Sequence changes at an antibody interface with the RimM PRC barrel

The target is the PRC barrel domain of ribosome maturation factor RimM from Psychrobacter sp.: EDEYYWSDLVGLSVINKQDECLGTVKELFETGAHPIMKVVPSQDSIDDEPRMIPWHKQTVDVVDLAAGRMVVDWERDF

The starting binder is an antibody Fv: VH: QVQLVQSGAEVKKPGASVKVSCKASGYSFTFAPIHWVRQAPGQGLEWMGYIYARYDEIKYNEKFKGKATMTSDTSASTAYMELSSLRSDDTAVYYCARPSPSSLALLYWGQGTTVTVSS VL: DIVMTQSPSTLSASVGDRVTITCKASQSISDMLAWYQQKPGKAPKLLISDATTLQSGVPSRFSGSGSGTEFTLTISSLQPDDFATYFCQQHATLPYTFGQGTKLEIK

Folding the sequences together gives this model.
């Protein structure tokens, strides 16, 4: 459905729907059901917590390769 | 605070079934999977599977396919595991658990539900 | 399935000792290994995630090391509260699997 190489996703800034920066995609990996993005803190991130965010159409809202960012439906305190 | 509270201990006869509940609080229930882990008396831990309500996703350890059925009630923030056709070797403590926000490791655990199957 | 093998199965030690528990995976799991502590009648408690990351609230005498197939949990100075069974667990590939456990007994 989404036709992105994982290498294209690495390095993107991850912004949630509350306009909070959760960090930068460091890597993706597969544990069986869906790929997981390891999102690590960046200079612009809201805190210094890493996050494991599913690469899934119900979670990833927008991928903007030109802007170097993606928008996810994910809460900071989750 | 994240909490997982499980239903109470059960004593069953062989051939019966049991349904264990795991009520979650302190987070948005659908945003993390609920894993089930069993521990037979005096033995180690064994991963049974998970249910990830947000994605309608259920994964079973192949060993427990046909034995365990995982469901959830999102409106009640509760996951369930039903064990069917109980045998004496199903006697164990059954835990629910939820991963850490920052890794796939299981950070939050229920208190465990002891299921005893005896004639 | 990835087989996780812990050694030793039982370890007796005195307060103040440095103790080491090892965990071997039957194939590479990168750094995707967790360590848990379990006391009788209690749920497991996560100590270490991703091989080396100490969980919040866990005393700094606990540390983890290793990657690939060999991993170590170290308690630098054993305390009475550290009496427990310790489990490693891989989360690299389904089904997730645990080591058989190491029972740490105080002398």

Binder residues carry H: or L: for the heavy or light chain, target residues have no prefix, and numbering is sequential along each chain. All structures and binding outcomes here are computed, not measured.

The site spans strands and loops. In CDR-H1, H:F31 lies against W74 and F78. In CDR-H2, H:R54 forms a salt bridge with D73, while H:Y55 rests on P54, H56 and Q58 and hydrogen-bonds to T59. CDR-H3 pairs with the M52 backbone through H:P101, and joins the light chain in covering F29 and T31.

The mutant H:F31->R/H:E57->D is predicted to bind worse than the start. The arginine gives up W74 for a salt bridge with E75. The shorter aspartate bonds to the A33 backbone instead of H34, and backbone hydrogen bonds to D73 and M52 disappear elsewhere. The new ion pair may not repay these losses.

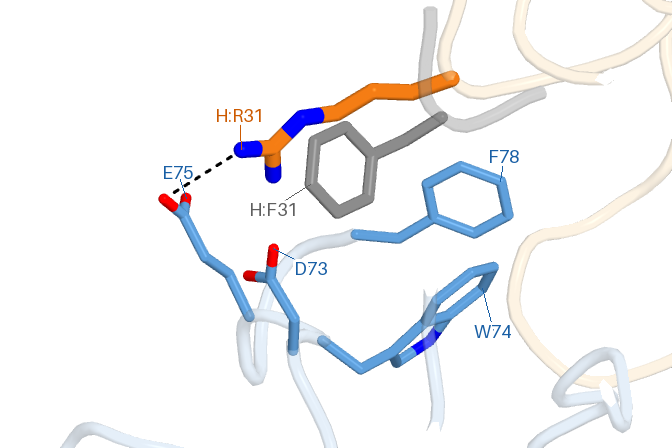
H:F31->R beside W74, E75 and F78, with the old side chain gray, the new one orange and target residues blue. Here and below, any dashes link polar atoms that lie close in one sampled model; the text goes by what most predictions agree on, which may be fewer bonds.

With H:Y52->W/H:R54->K, predicted affinity is about that of the start, which is retained. The larger ring keeps P54 and reaches H34. Lysine preserves the D73 salt bridge but loses arginine's hydrogen bonds to the Q58 and D73 backbones, so gains and losses may cancel.

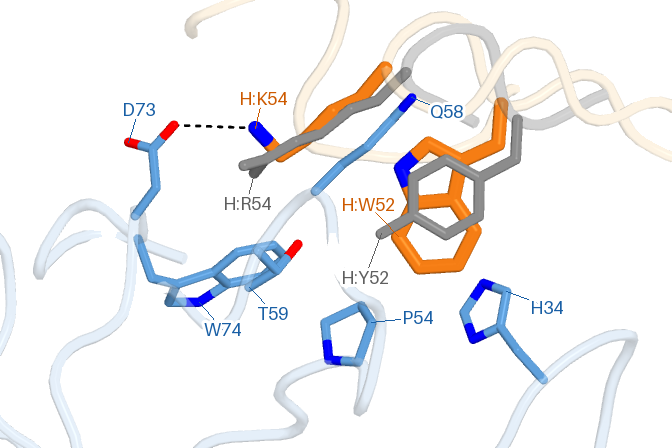
H:Y52->W/H:R54->K with H34, P54, Q58 and D73.

H:L104->Q/L:M32->L is predicted to destabilize the starting complex. Glutamine gains a hydrogen bond to T31 but leaves F29, whereas L:L32 still covers that ring. Trading nonpolar contact for a polar group is a plausible cost, although H:P101 also loses its hold on M52 and F78.

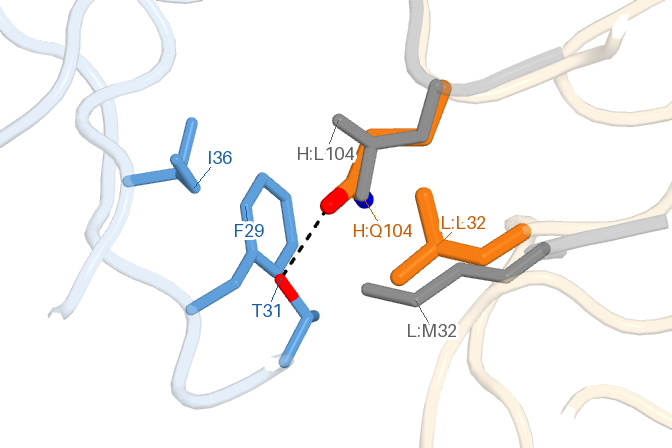
H:L104->Q/L:M32->L near F29, T31 and I36.

Predicted affinity is far lower for H:Y27->I/H:Y52->V/H:Y55->N/L:L94->D than for the start. The mutations remove both rings that lay on P54 and put a charge where leucine met T31 and G32; H:Y27 had no stable contact. The complex cannot be modelled reliably, so lost packing is only a possible cause.

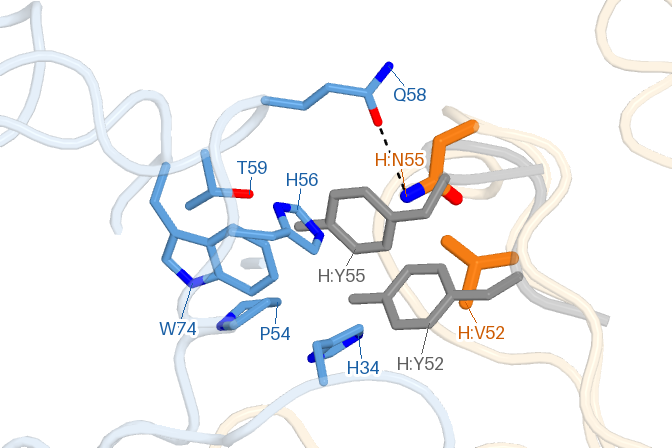
H:Y52->V/H:Y55->N with P54, H56, Q58 and T59.

H:F31->R/L:M32->R is predicted to bind better than the start and becomes the best design so far. H:R31 keeps F78 but loses W74. L:R32 still lies against F29 and adds a salt bridge with E27. Arginine's long aliphatic stem and charged tip seem suited to a ring beside an acid, though neither mutation is tested alone.

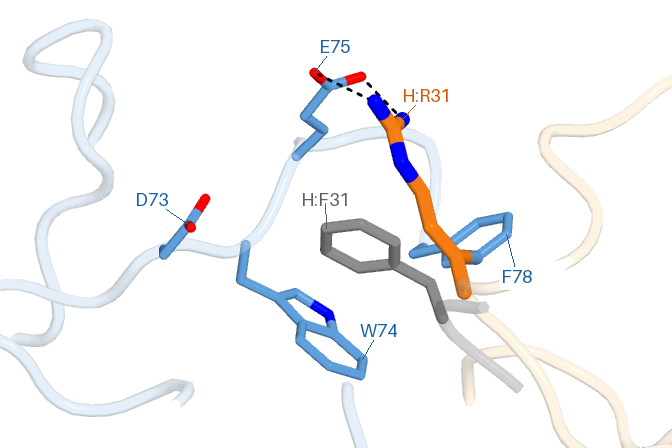
H:F31->R with D73, W74, E75 and F78.

On this new background, H:Y50->V/H:R54->Q/H:Y55->L/L:L94->N lowers predicted affinity. Neutral H:Q54 loses D73, and H:L55 preserves the packing of tyrosine but cannot hydrogen-bond to T59. L:N94 loses a backbone bond to T31, while H:V50 gives up only a glancing contact with A33. The missing polar interactions probably outweigh new packing around H34.

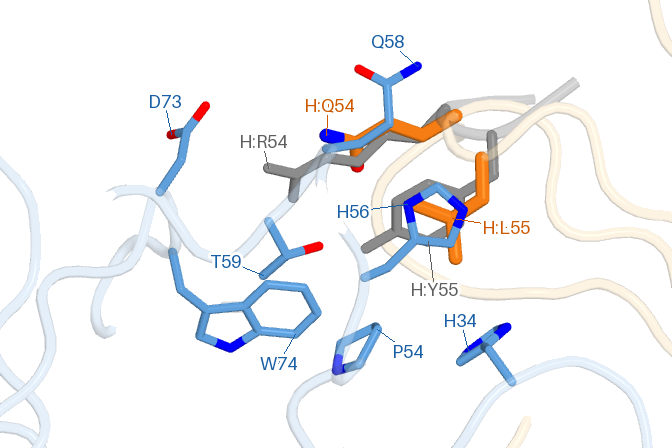
H:R54->Q/H:Y55->L among P54, Q58, T59 and D73.

H:R54->T/H:Y55->Q scores far below the best design so far. No trustworthy placement of the binder emerges, leaving its new contacts unknown. The mutations remove both the charge that paired with D73 and the ring that covered P54, H56 and Q58, suggesting that these neighbours together anchor CDR-H2.

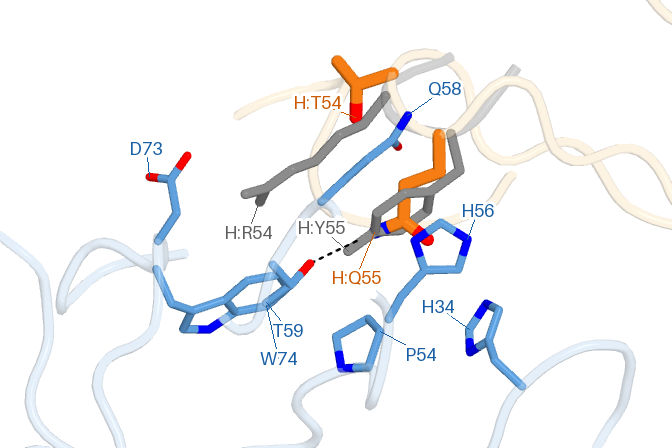
H:R54->T/H:Y55->Q with P54, H56, Q58, T59 and D73.

The mutant H:T30->A/H:R31->Y/H:E57->D/L:R32->M is predicted to bind slightly worse than the best design so far. Tyrosine regains W74, and H:30 stays off the target. However, methionine cannot pair with E27, and aspartate again trades H34 for the A33 backbone. Either loss could explain the small decline.

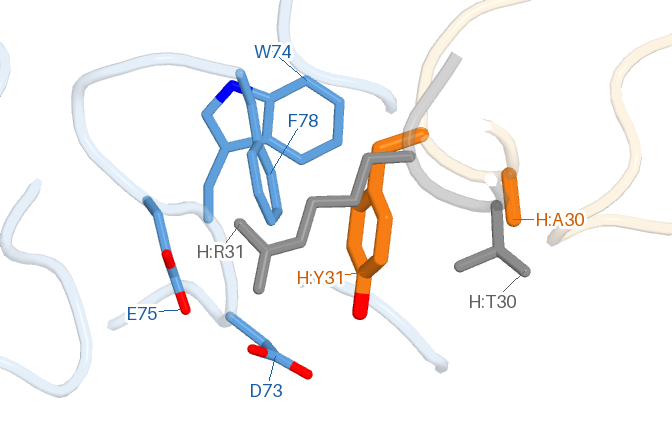
H:T30->A/H:R31->Y near D73, W74 and F78.

H:T30->A/H:R31->F/L:R32->M/L:A92->N leaves predicted affinity about unchanged and is not carried forward. Phenylalanine keeps F78, H:A30 makes no lasting contact, and L:N92 only grazes E30 and T31, as alanine did. Both arginines revert and the E27 salt bridge disappears without evident cost. The contacts do not explain this, which cautions against treating that bridge as essential.

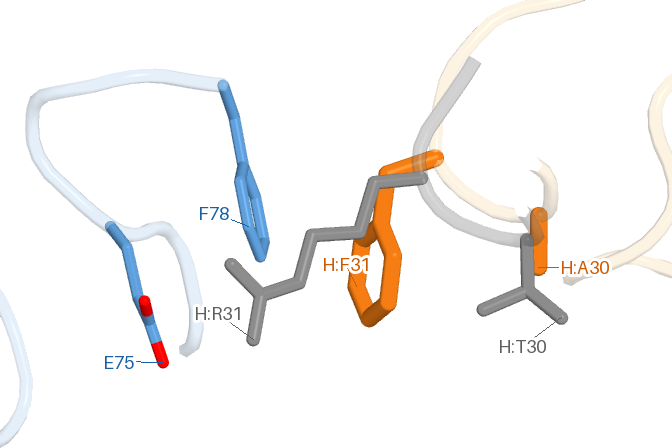
H:T30->A/H:R31->F with E75 and F78.

For H:Y55->K/L:Y96->D, predicted affinity is far lower than for the best design so far. A flexible cation replaces the ring beside P54, and an acid replaces a tyrosine that merely brushed T31. The modelled arrangement is too uncertain to interpret, but the result fits the declines in other mutants lacking H:Y55.

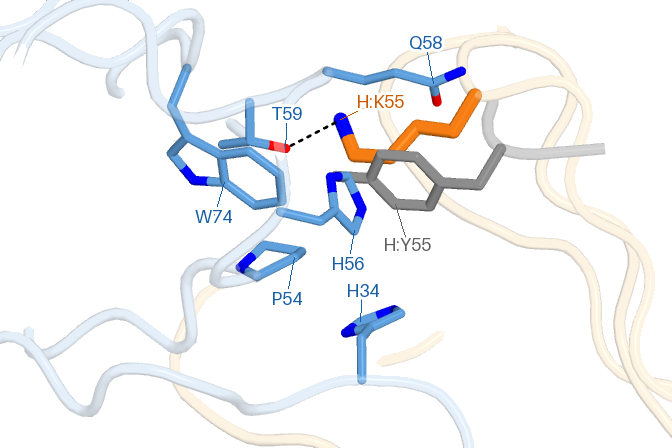
H:Y55->K among P54, H56, Q58 and T59.

H:S28->P/H:P101->G is predicted to stabilize the complex and joins the two arginines in the best design so far. H:28 shifts its faint contact from F78 to E75. Glycine keeps the backbone bond to M52 but loses proline's contact with F78. These contacts offer no clear reason for the gain; altered loop geometry is one possibility.

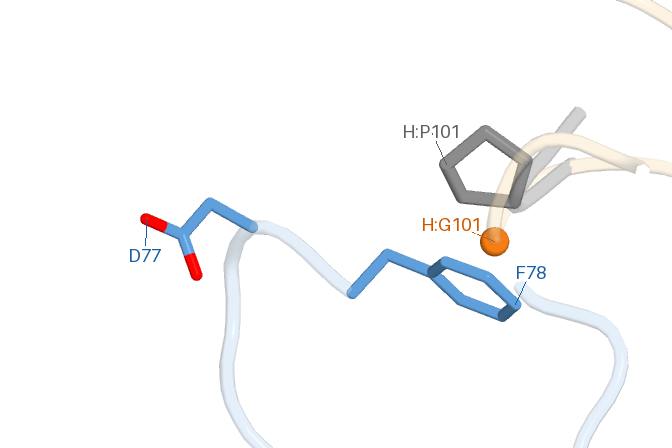
H:P101->G beside D77 and F78.

Against that design, H:G101->W/L:A92->N is predicted to bind about equally well and is set aside. Tryptophan spreads over E49, R51, D77 and F78, while L:92 remains marginal. The M52 backbone bond is lost, as is a salt bridge that H:R31 makes with D73 in the parent. Added surface may simply offset lost polar contacts.

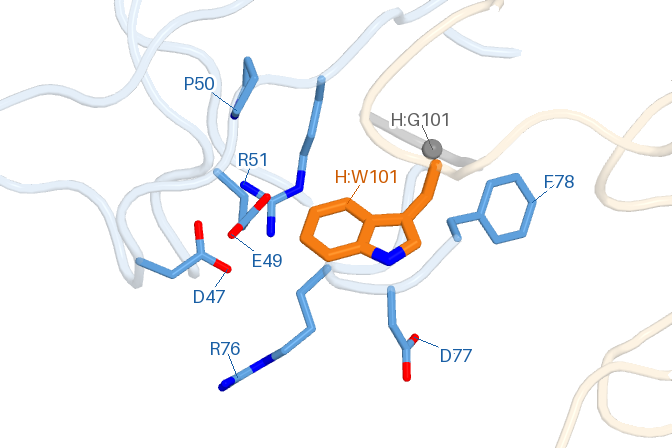
H:G101->W with E49, R51, D77 and F78.

H:R31->F/H:G101->P scores roughly level with the best design so far, which stays in place. Both restored residues lie against F78, replacing the interactions with D73 and M52. These positions appear to accept either nonpolar packing or polar bonding.

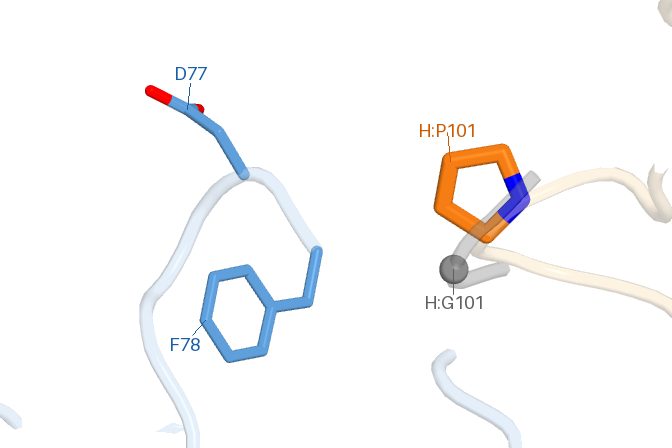
H:G101->P beside D77 and F78.

Predicted affinity is higher with H:A32->H/H:I34->M/H:R54->Y/L:T93->S, and these mutations are kept. Tyrosine exchanges the D73 salt bridge for a hydrogen bond and leaves T59, but lies along Q58 and hydrogen-bonds with it. H:R31 gains a bond to the D73 backbone. H:H32 retains F78, H:M34 makes no stable contact, and L:S93 only skims T31. The closer fit around Q58 and D73 may account for the gain, though no mutation is isolated.

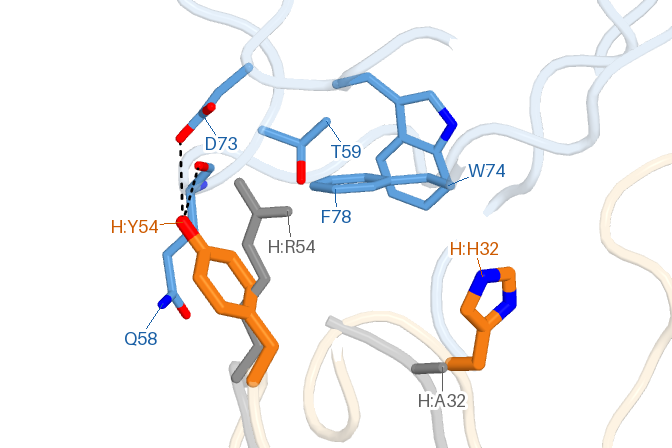
H:A32->H/H:R54->Y with Q58, T59, D73 and F78.

This mutant is the best design overall. It carries H:S28->P/H:F31->R/H:A32->H/H:I34->M/H:R54->Y/H:P101->G/L:M32->R/L:T93->S, has a confidently modelled interface, and is predicted to bind far better than the start.

Its sequence is: VH: QVQLVQSGAEVKKPGASVKVSCKASGYPFTRHPMHWVRQAPGQGLEWMGYIYAYYDEIKYNEKFKGKATMTSDTSASTAYMELSSLRSDDTAVYYCARPSGSSLALLYWGQGTTVTVSS VL: DIVMTQSPSTLSASVGDRVTITCKASQSISDRLAWYQQKPGKAPKLLISDATTLQSGVPSRFSGSGSGTEFTLTISSLQPDDFATYFCQQHASLPYTFGQGTKLEIK

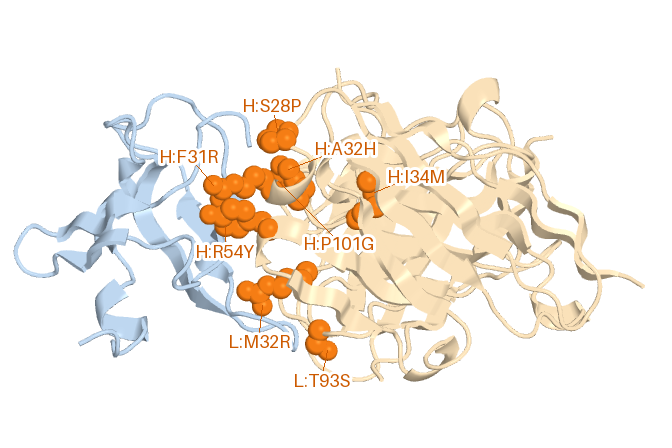
The final complex, with the target pale blue, the binder pale orange and side chains that differ from the start as orange spheres.

The predictions favor an interface built around CDR-H2. Tyrosine at H:55 supplies both a ring for P54, H56 and Q58 and a hydroxyl for T59; every mutant replacing it fares worse, although always alongside other changes. H:54 does well with a side chain that reaches D73, whether arginine, lysine or tyrosine. The better designs also keep an aromatic H:52 near P54 and a glutamate at H:57 long enough to reach H34.

Around this core, the predictions favor leucine at H:104 against F29 and, less firmly, arginine at L:32 spanning F29 and E27. CDR-H1 covers F78, with H:R31 also able to engage D73, while H:31 and H:101 both tolerate varied side chains. They disfavor stripping the rings from CDR-H2, placing threonine or glutamine at H:54, shortening H:E57, and making H:104 polar.